Side-chain swaps in a minibinder against the twinfilin ADF-H domain

The target is the ADF-H domain of Dictyostelium discoideum twinfilin.

Target sequence: GISFPVDSDASTAVSNFINKKFNYIELSVNVDDEKIIFSSSSNIDIEAISSKISSTEPSFHFFRYSHQHEGENLDSIIYIYSCPDGSNGTKSAPVRKRMLFSSSKANVEQLVTSHNVKIDLKLEINSPSEISEESIINELH

Starting binder sequence: MARRRRRLSPAQRRRVIRRIRRLARTPAGRRRLLRRLRRRYPEEAEDFTDEGLDLMLENHEDFIPEFADVLDLD

Structure prediction before any mutation:
């Protein structure tokens, strides 16, 4: 498919994530303009990620998880694609919107990997409840 | 009061995906899927093209409810 252009605020957010100004950023797609856009950035603990993920709208998230595993200090880069499916009683986004987000997964991933940054874990979820520190640790290790 | 559709189990989700992939393996099956999607979701009919179906199949977990619905039309 055709790659959507990236808005300048989204490019800036990626740079701020790469340069460790923020350990968390959220990106989205403007369906009408067909562009990858910026949603938010912040420094958060892993426990806050689930609350940052919309239960109704699809979204992309990058998080740097600083933790200790088997005596080693690690910084794991986590990429989360969320596409709520409405199974928890909430409405899902229209099919066209979900198609546009789904087609952008690889392009959004490449925004980070093009800076020679390795993503340690890629997660595709349909509900924020799928994300917890326990689930992330289990998938990483 | 109308009952809400129950959430599909992991096994049911896998079964839906297997059945959809089997149907999509032939040109006739693909035409049937597209026809059912357009009929069930008329507001999005323009998006149910061969390219749209390929995208849905490639990202099948995001479209389980739609796939399940069109299988139930048999």
């Amino acid at each position: 498919g055709i790659s959507f252009p990236v808005d300048s605020d989204a490019s800036t957010a990626v740079s701020n994530f790469i340069n460790k100004k923020f350990n968390y950023i959220e990106l989205s797609v403007n369906v009408d303009d067909e562009k990858i856009i910026f949603s938010s950035s912040s420094n958060i603990d892993i426990e806050a990620i689930s609350s940052k993920i919309s239960s109704t709208e699809p979204s992309f998230h990058f998080f740097r998880y600083s933790h200790q595993h088997e005596g080693e200090n690690l910084d794991s880069i986590i990429y989360i694609y969320s596409c709520p499916d409405g199974s928890n009683g909430t409405k899902s986004a229209p099919v066209r919107k979900r198609m546009l987000f789904s087609s952008s997964k690889a392009n959004v991933e490449q925004l980070v990997t093009s800076h020679n940054v390795k993503i340690d874990l890629k997660l595709e979820i349909n509900s924020p409840s799928e994300i917890s520190e326990e689930s992330i640790i289990n998938e990483l290790h | 009061m109308a009952r809400r559709r129950r959430r599909l189990s992991p096994a049911q989700r896998r079964r839906v995906i297997r059945r959809i992939r089997r149907l999509a393996r032939t040109p006739a099956g693909r035409r049937r899927l597209l026809r059912r999607l357009r009929r069930r979701y008329p507001e999005e009919a323009e998006d149910f093209t061969d390219e749209g179906l390929d995208l849905m199949l490639e990202n099948h977990e995001d479209f389980i409810p739609e796939f399940a619905d069109v299988l139930d039309l048999d």

All structures and binding outcomes are in silico predictions, not measurements.

For the binder swap E66Q, the predicted change in binding is essentially none. In helix 4, glutamine trades the glutamate's salt bridge to target R98 for a hydrogen bond and still rests against target V95, suggesting that a neutral polar partner suffices. The starting design remains the reference, the best design so far, on which each candidate is built.

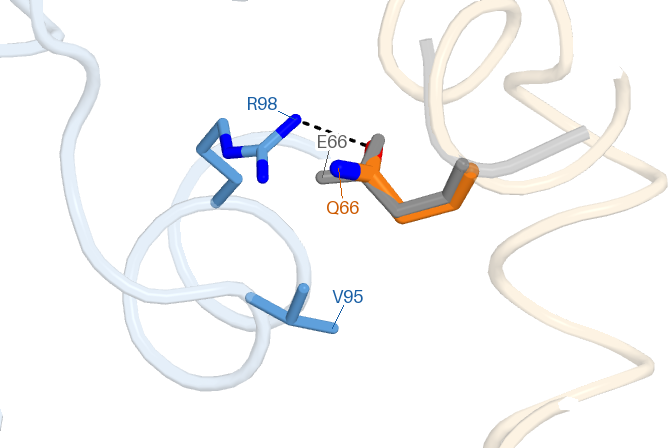
E66Q beside target V95 and R98, with the old side chain gray, the new one orange and target residues blue. Here and below, any dashes link polar atoms that lie close in one sampled model; the text counts only contacts that most of the models share.

E61G is predicted to be indistinguishable from the reference and is not kept. This helix 4 glutamate only grazes target N126, and glycine grazes target D85 and N126, so the side chain appears to contribute little.

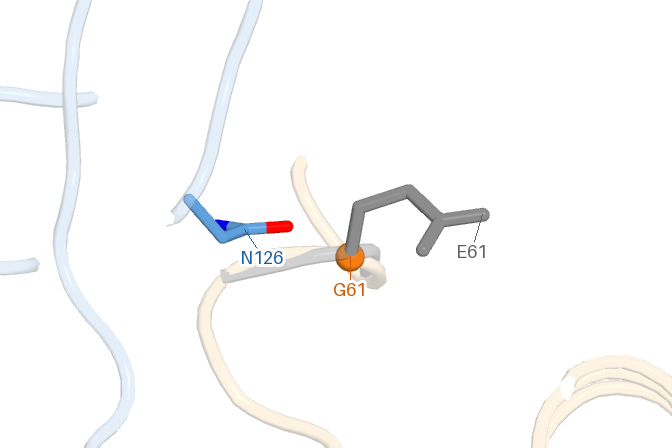
E61G beside target N126.

The binder bearing R7K+G52F+M56F is predicted to perform like the reference and is set aside. Loop residue 7 loses its contacts with target S87 and N88. In helix 3, F52 covers target V95, R96 and M99, where glycine only brushed M99, and F56 retains the M99 contact. The pose shifts, and salt bridges from binder R13 and D47 to target D85 and R96 disappear, possibly offsetting the added packing.

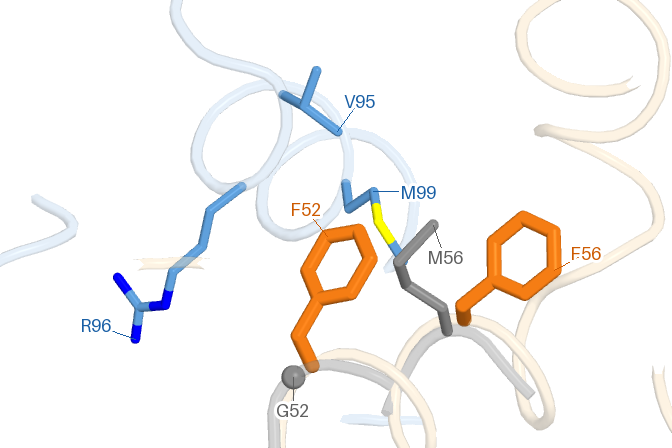
G52F+M56F beside target V95, R96 and M99, with the old binder laid onto the new pose.

E44Y is expected to favor complex formation, and this candidate becomes the reference. The loop glutamate touches target V95 and hydrogen-bonds to its backbone, whereas tyrosine lies against both target P94 and V95. Aromatic rings pack well with proline, which may more than repay the lost bond.

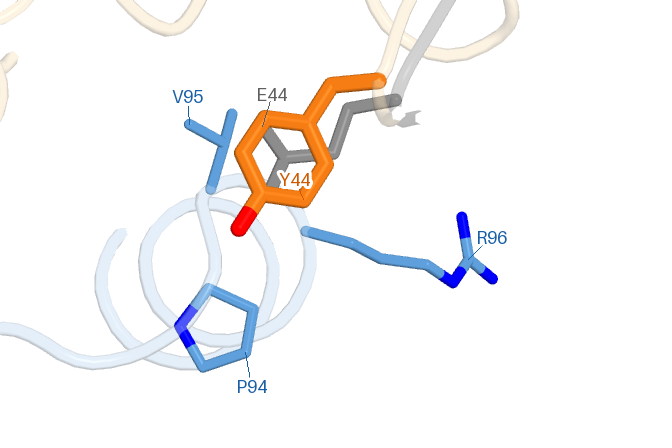
E44Y beside target P94, V95 and R96.

Next to the reference, the R18A+L55I+V70I variant is predicted to bind better, and all three swaps carry forward. Positions 18 in helix 1 and 70 in helix 4 make no lasting target contact. In helix 3, I55 meets target M99 as leucine did, while binder F48 gains packing against that methionine. A better hydrophobic fit is plausible, but no single swap can be credited.

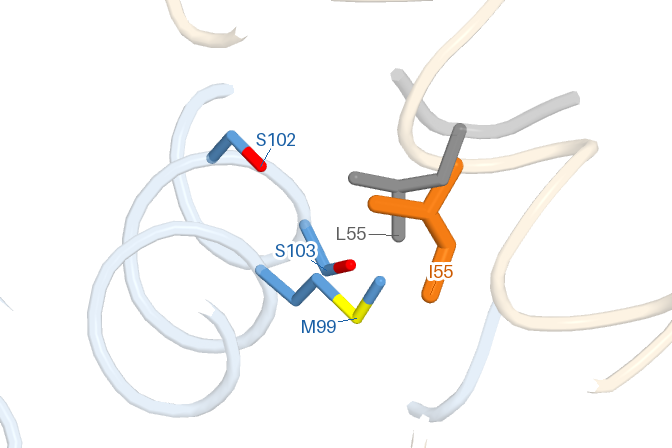
L55I beside target M99, S102 and S103.

Applied to the reference, R5M+D47K+M56Q yields a far looser binder in the prediction and is rejected. No reliable pose emerges. Previously, loop residue R5 skimmed target G86 and S87, loop residue D47 lay against target R96 and M99, and M56 touched target M99. Lysine could repel the target arginine, and glutamine could weaken the hydrophobic contact.

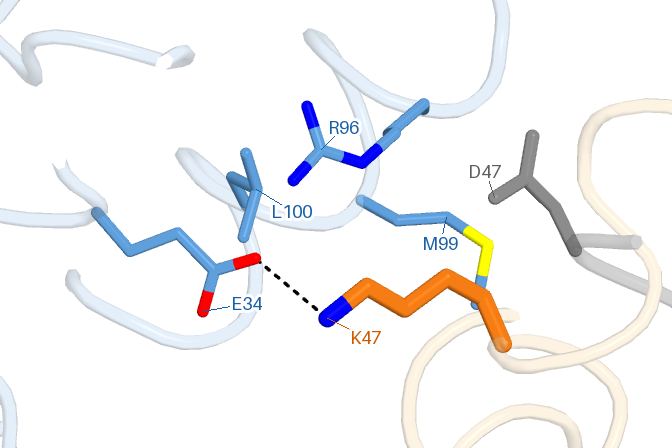
D47K beside target E34, R96, M99 and L100.

For R5Y+Y44K+N59L, the predicted change in binding is a large decrease, and the reference stands. The binder cannot be placed with confidence after these three loop swaps. R5 was peripheral, but Y44K removes the ring against target P94 and V95, and leucine cannot reproduce the hydrogen bond from binder N59 to target K105. Either loss could matter.

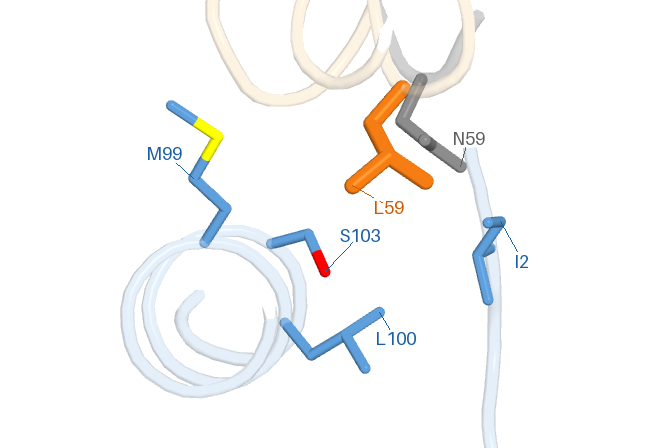
N59L beside target I2, M99, L100 and S103, with the old binder laid onto the new pose.

D47Y is flagged as far looser than the reference in the prediction and is dropped. Tyrosine keeps the contact with target R96 but loses target M99, and the pose shifts. Binder F48 also leaves that methionine, while binder N59 and D62 lose hydrogen bonds to target K105 and R98. A small acidic residue seems better suited beside target R96 than a bulky ring.

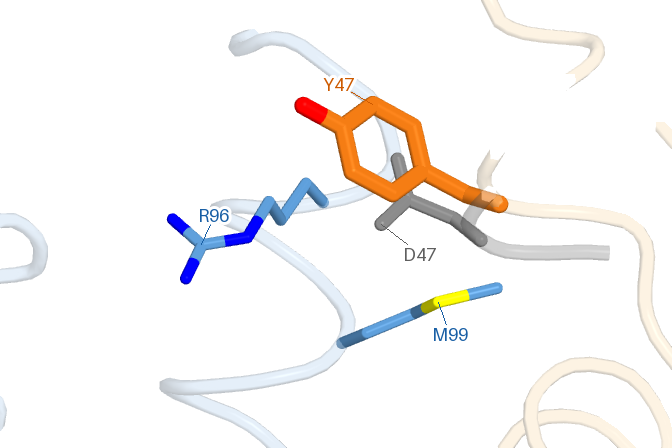
D47Y beside target R96 and M99.

The binder bearing Y44I is predicted to fall far short of the reference and is discarded. Isoleucine still touches target V95 but no longer reaches target P94. It offers neither tyrosine's broad ring nor glutamate's hydrogen bond, so hydrophobicity alone appears insufficient here.

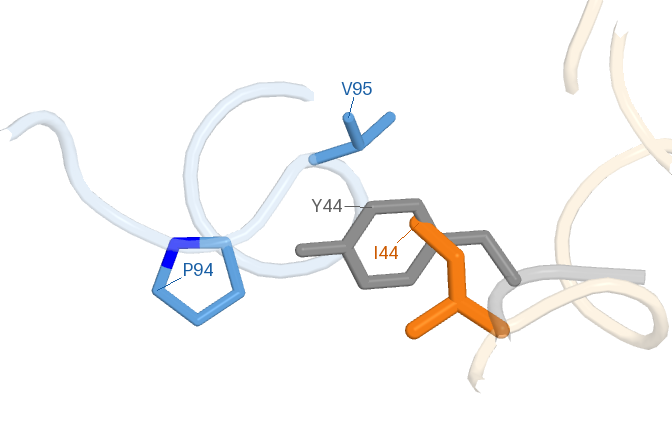
Y44I beside target P94 and V95.

R7K+Y44E+E61N is expected to favor complex formation slightly and becomes the reference. The restored E44 gives up target P94 but recovers its hydrogen bond to the target V95 backbone. K7 loses arginine's hydrogen bond to target S87, and N61 only skims target D85 and N126. These contacts do not explain the gain, and the combined result does not show that glutamate alone beats tyrosine.

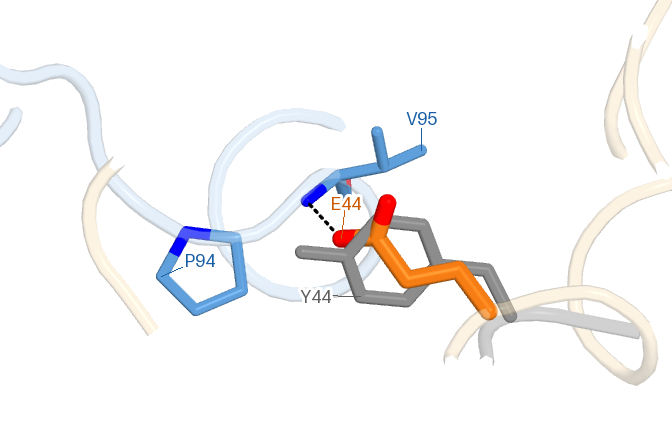
Y44E beside target P94 and V95.

Next to the reference, the I55Y variant is predicted to bind far worse and is rejected. Isoleucine sits against target M99, whereas tyrosine gives no dependable pose. Since leucine and isoleucine both fit, the larger, hydroxyl-bearing ring probably crowds this site.

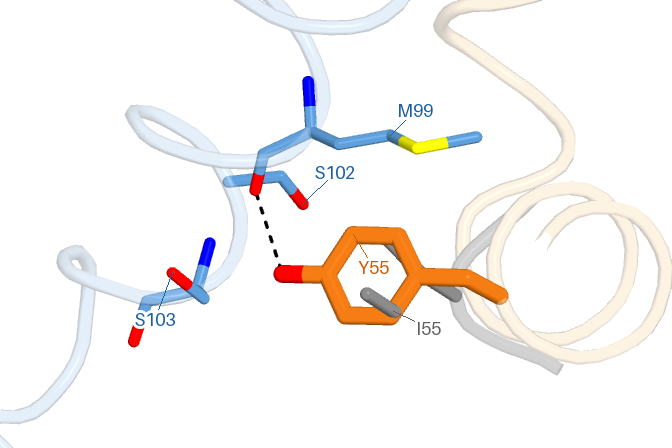
I55Y beside target M99, S102 and S103.

Applying G52I+P65E+E66F yields much looser predicted binding, so the reference is unchanged. I52 makes fuller contact with target M99. In helix 4, E65 stays against target D85 and takes over the salt bridge to target R98, while F66 lies on target V95 and R98. Bulk at position 52, loss of the rigid proline or an acid beside target D85 could each be responsible.

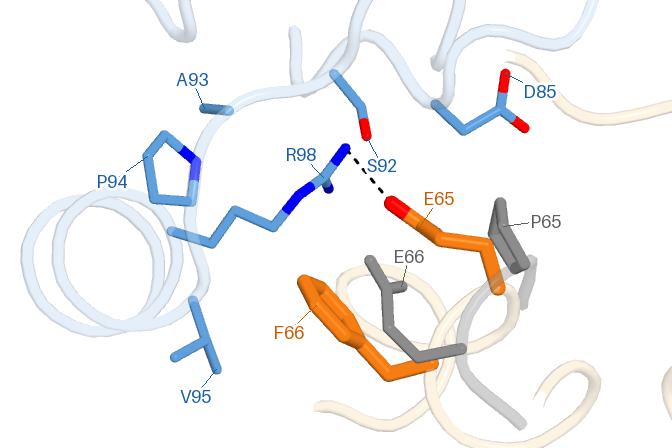
P65E+E66F beside target D85, P94, V95 and R98.

For A2L+R13N+E66Y, the computed change in binding is negligible, and the swaps are not kept. Near the N-terminus, L2 loses alanine's contact with target K91. N13 in helix 1 loses the salt bridge to target D85, and Y66 loses the one to target R98 while retaining target V95. Either these bridges are dispensable, or new contacts from binder M1 and R5 compensate.

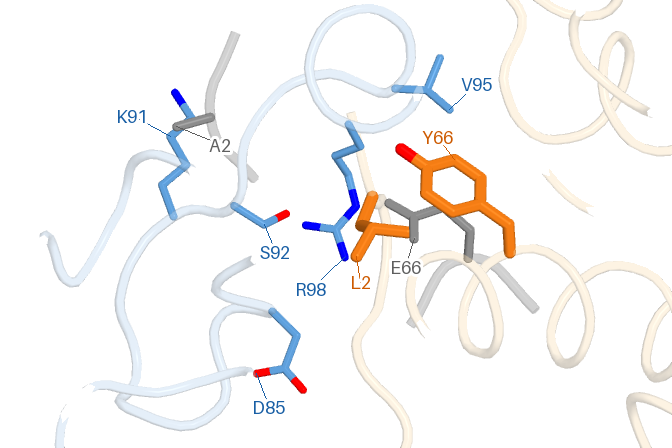
A2L+E66Y beside target D85, K91, S92, V95 and R98.

Q12E+R36L+D50Q is predicted to be slightly tighter than the reference and replaces it. These positions, in helices 1, 2 and 3 respectively, make no persistent target contact before or after, so contacts do not explain the gain. The binder's reduced positive charge might act indirectly.

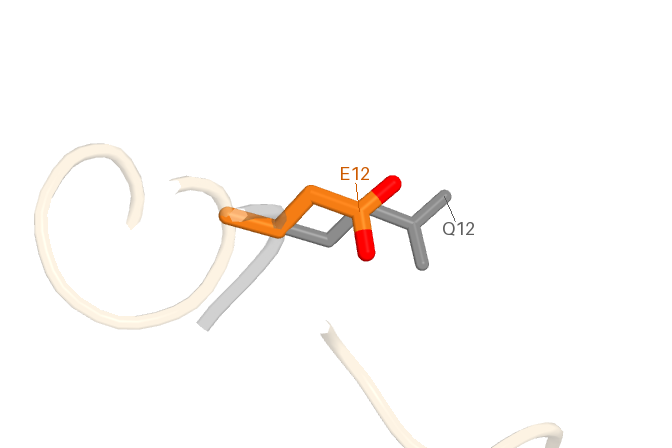
Q12E, with no target residue near enough to draw.

The binder bearing R21K+L33I+L57V is expected to match the reference and is not adopted. These conservative swaps, also in helices 1, 2 and 3, involve no stable target contact in either form, which fits the neutral result.

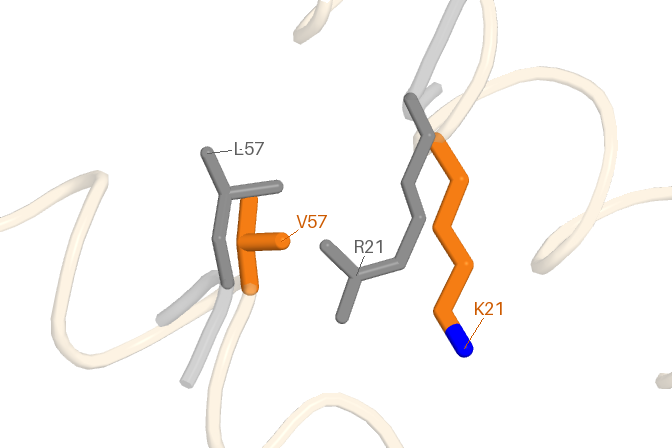
R21K+L57V, with no target residue near enough to draw.

I20V is predicted to leave complex formation unaffected and is not retained. Neither side chain engages the target, and helix 1 apparently tolerates the smaller one.

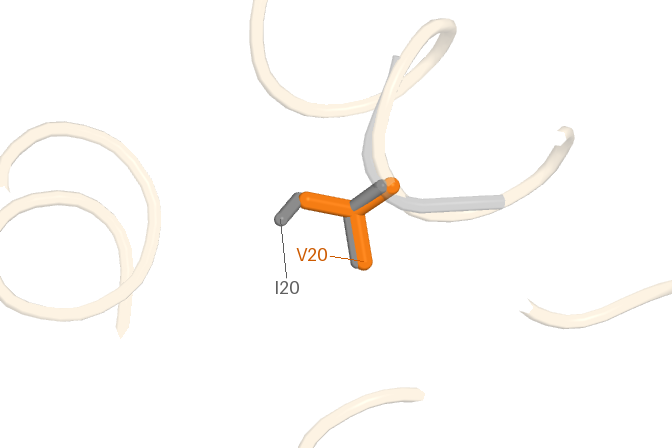
I20V, with no target residue near enough to draw.

Next to the reference, the G52M variant is modelled as binding far worse and is dropped. Methionine reaches target V95, R96 and M99, but binder F48 and M56 lose target M99, and binder N59 loses its hydrogen bond to target K105. The added side chain seems to displace more useful contacts, and neither earlier candidate with bulk here brought a predicted gain.

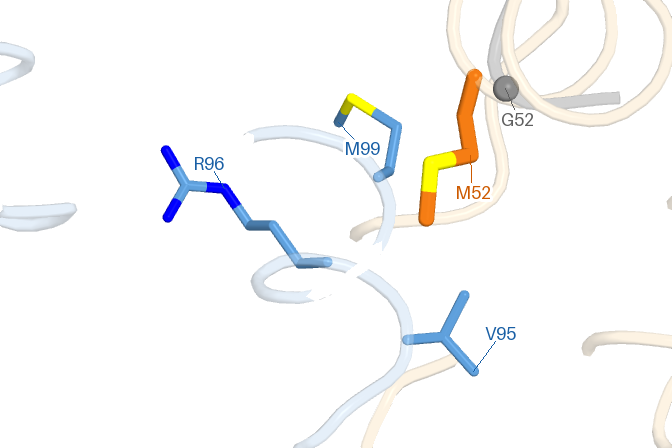
G52M beside target V95, R96 and M99.

The best design overall carries R7K+Q12E+R18A+R36L+D50Q+L55I+E61N+V70I. Its interface is modelled with confidence, and it is predicted to bind far better than the start.

Final binder sequence: MARRRRKLSPAERRRVIARIRRLARTPAGRRRLLRLLRRRYPEEAEDFTQEGLDIMLENHNDFIPEFADILDLD

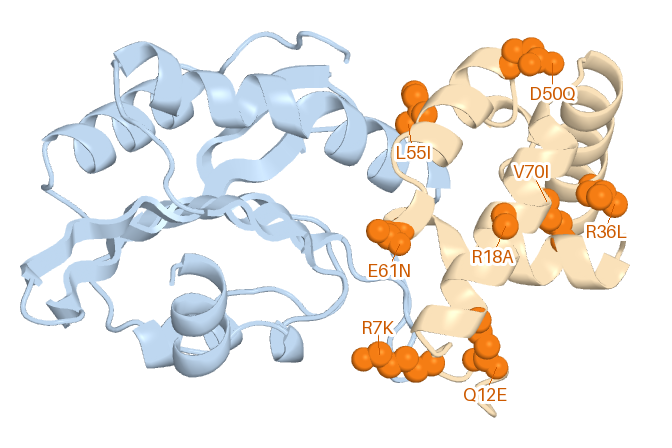
The final complex, with the target pale blue, the binder pale orange and side chains that differ from the start as orange spheres.

The predictions favor a binder that surrounds target M99 with hydrophobic side chains: aromatic F48 and F63, and nonaromatic I55 and M56. Polar residues border this patch. Binder N59 hydrogen-bonds to target K105, and binder D62 to target Y81, R98 and N126, while the small acidic D47 sits against target R96. Binder F48, D62 and F63 are never swapped, so their importance is inferred from contacts alone.

At binder position 44, the predictions favor either glutamate bonding to the target V95 backbone or tyrosine covering target P94 and V95. The salt bridges from binder R13 and E66 appear more negotiable. The predictions argue against isoleucine at binder position 44, tyrosine at 47 or 55, and a large side chain in place of G52, where new packing can come at the expense of established contacts.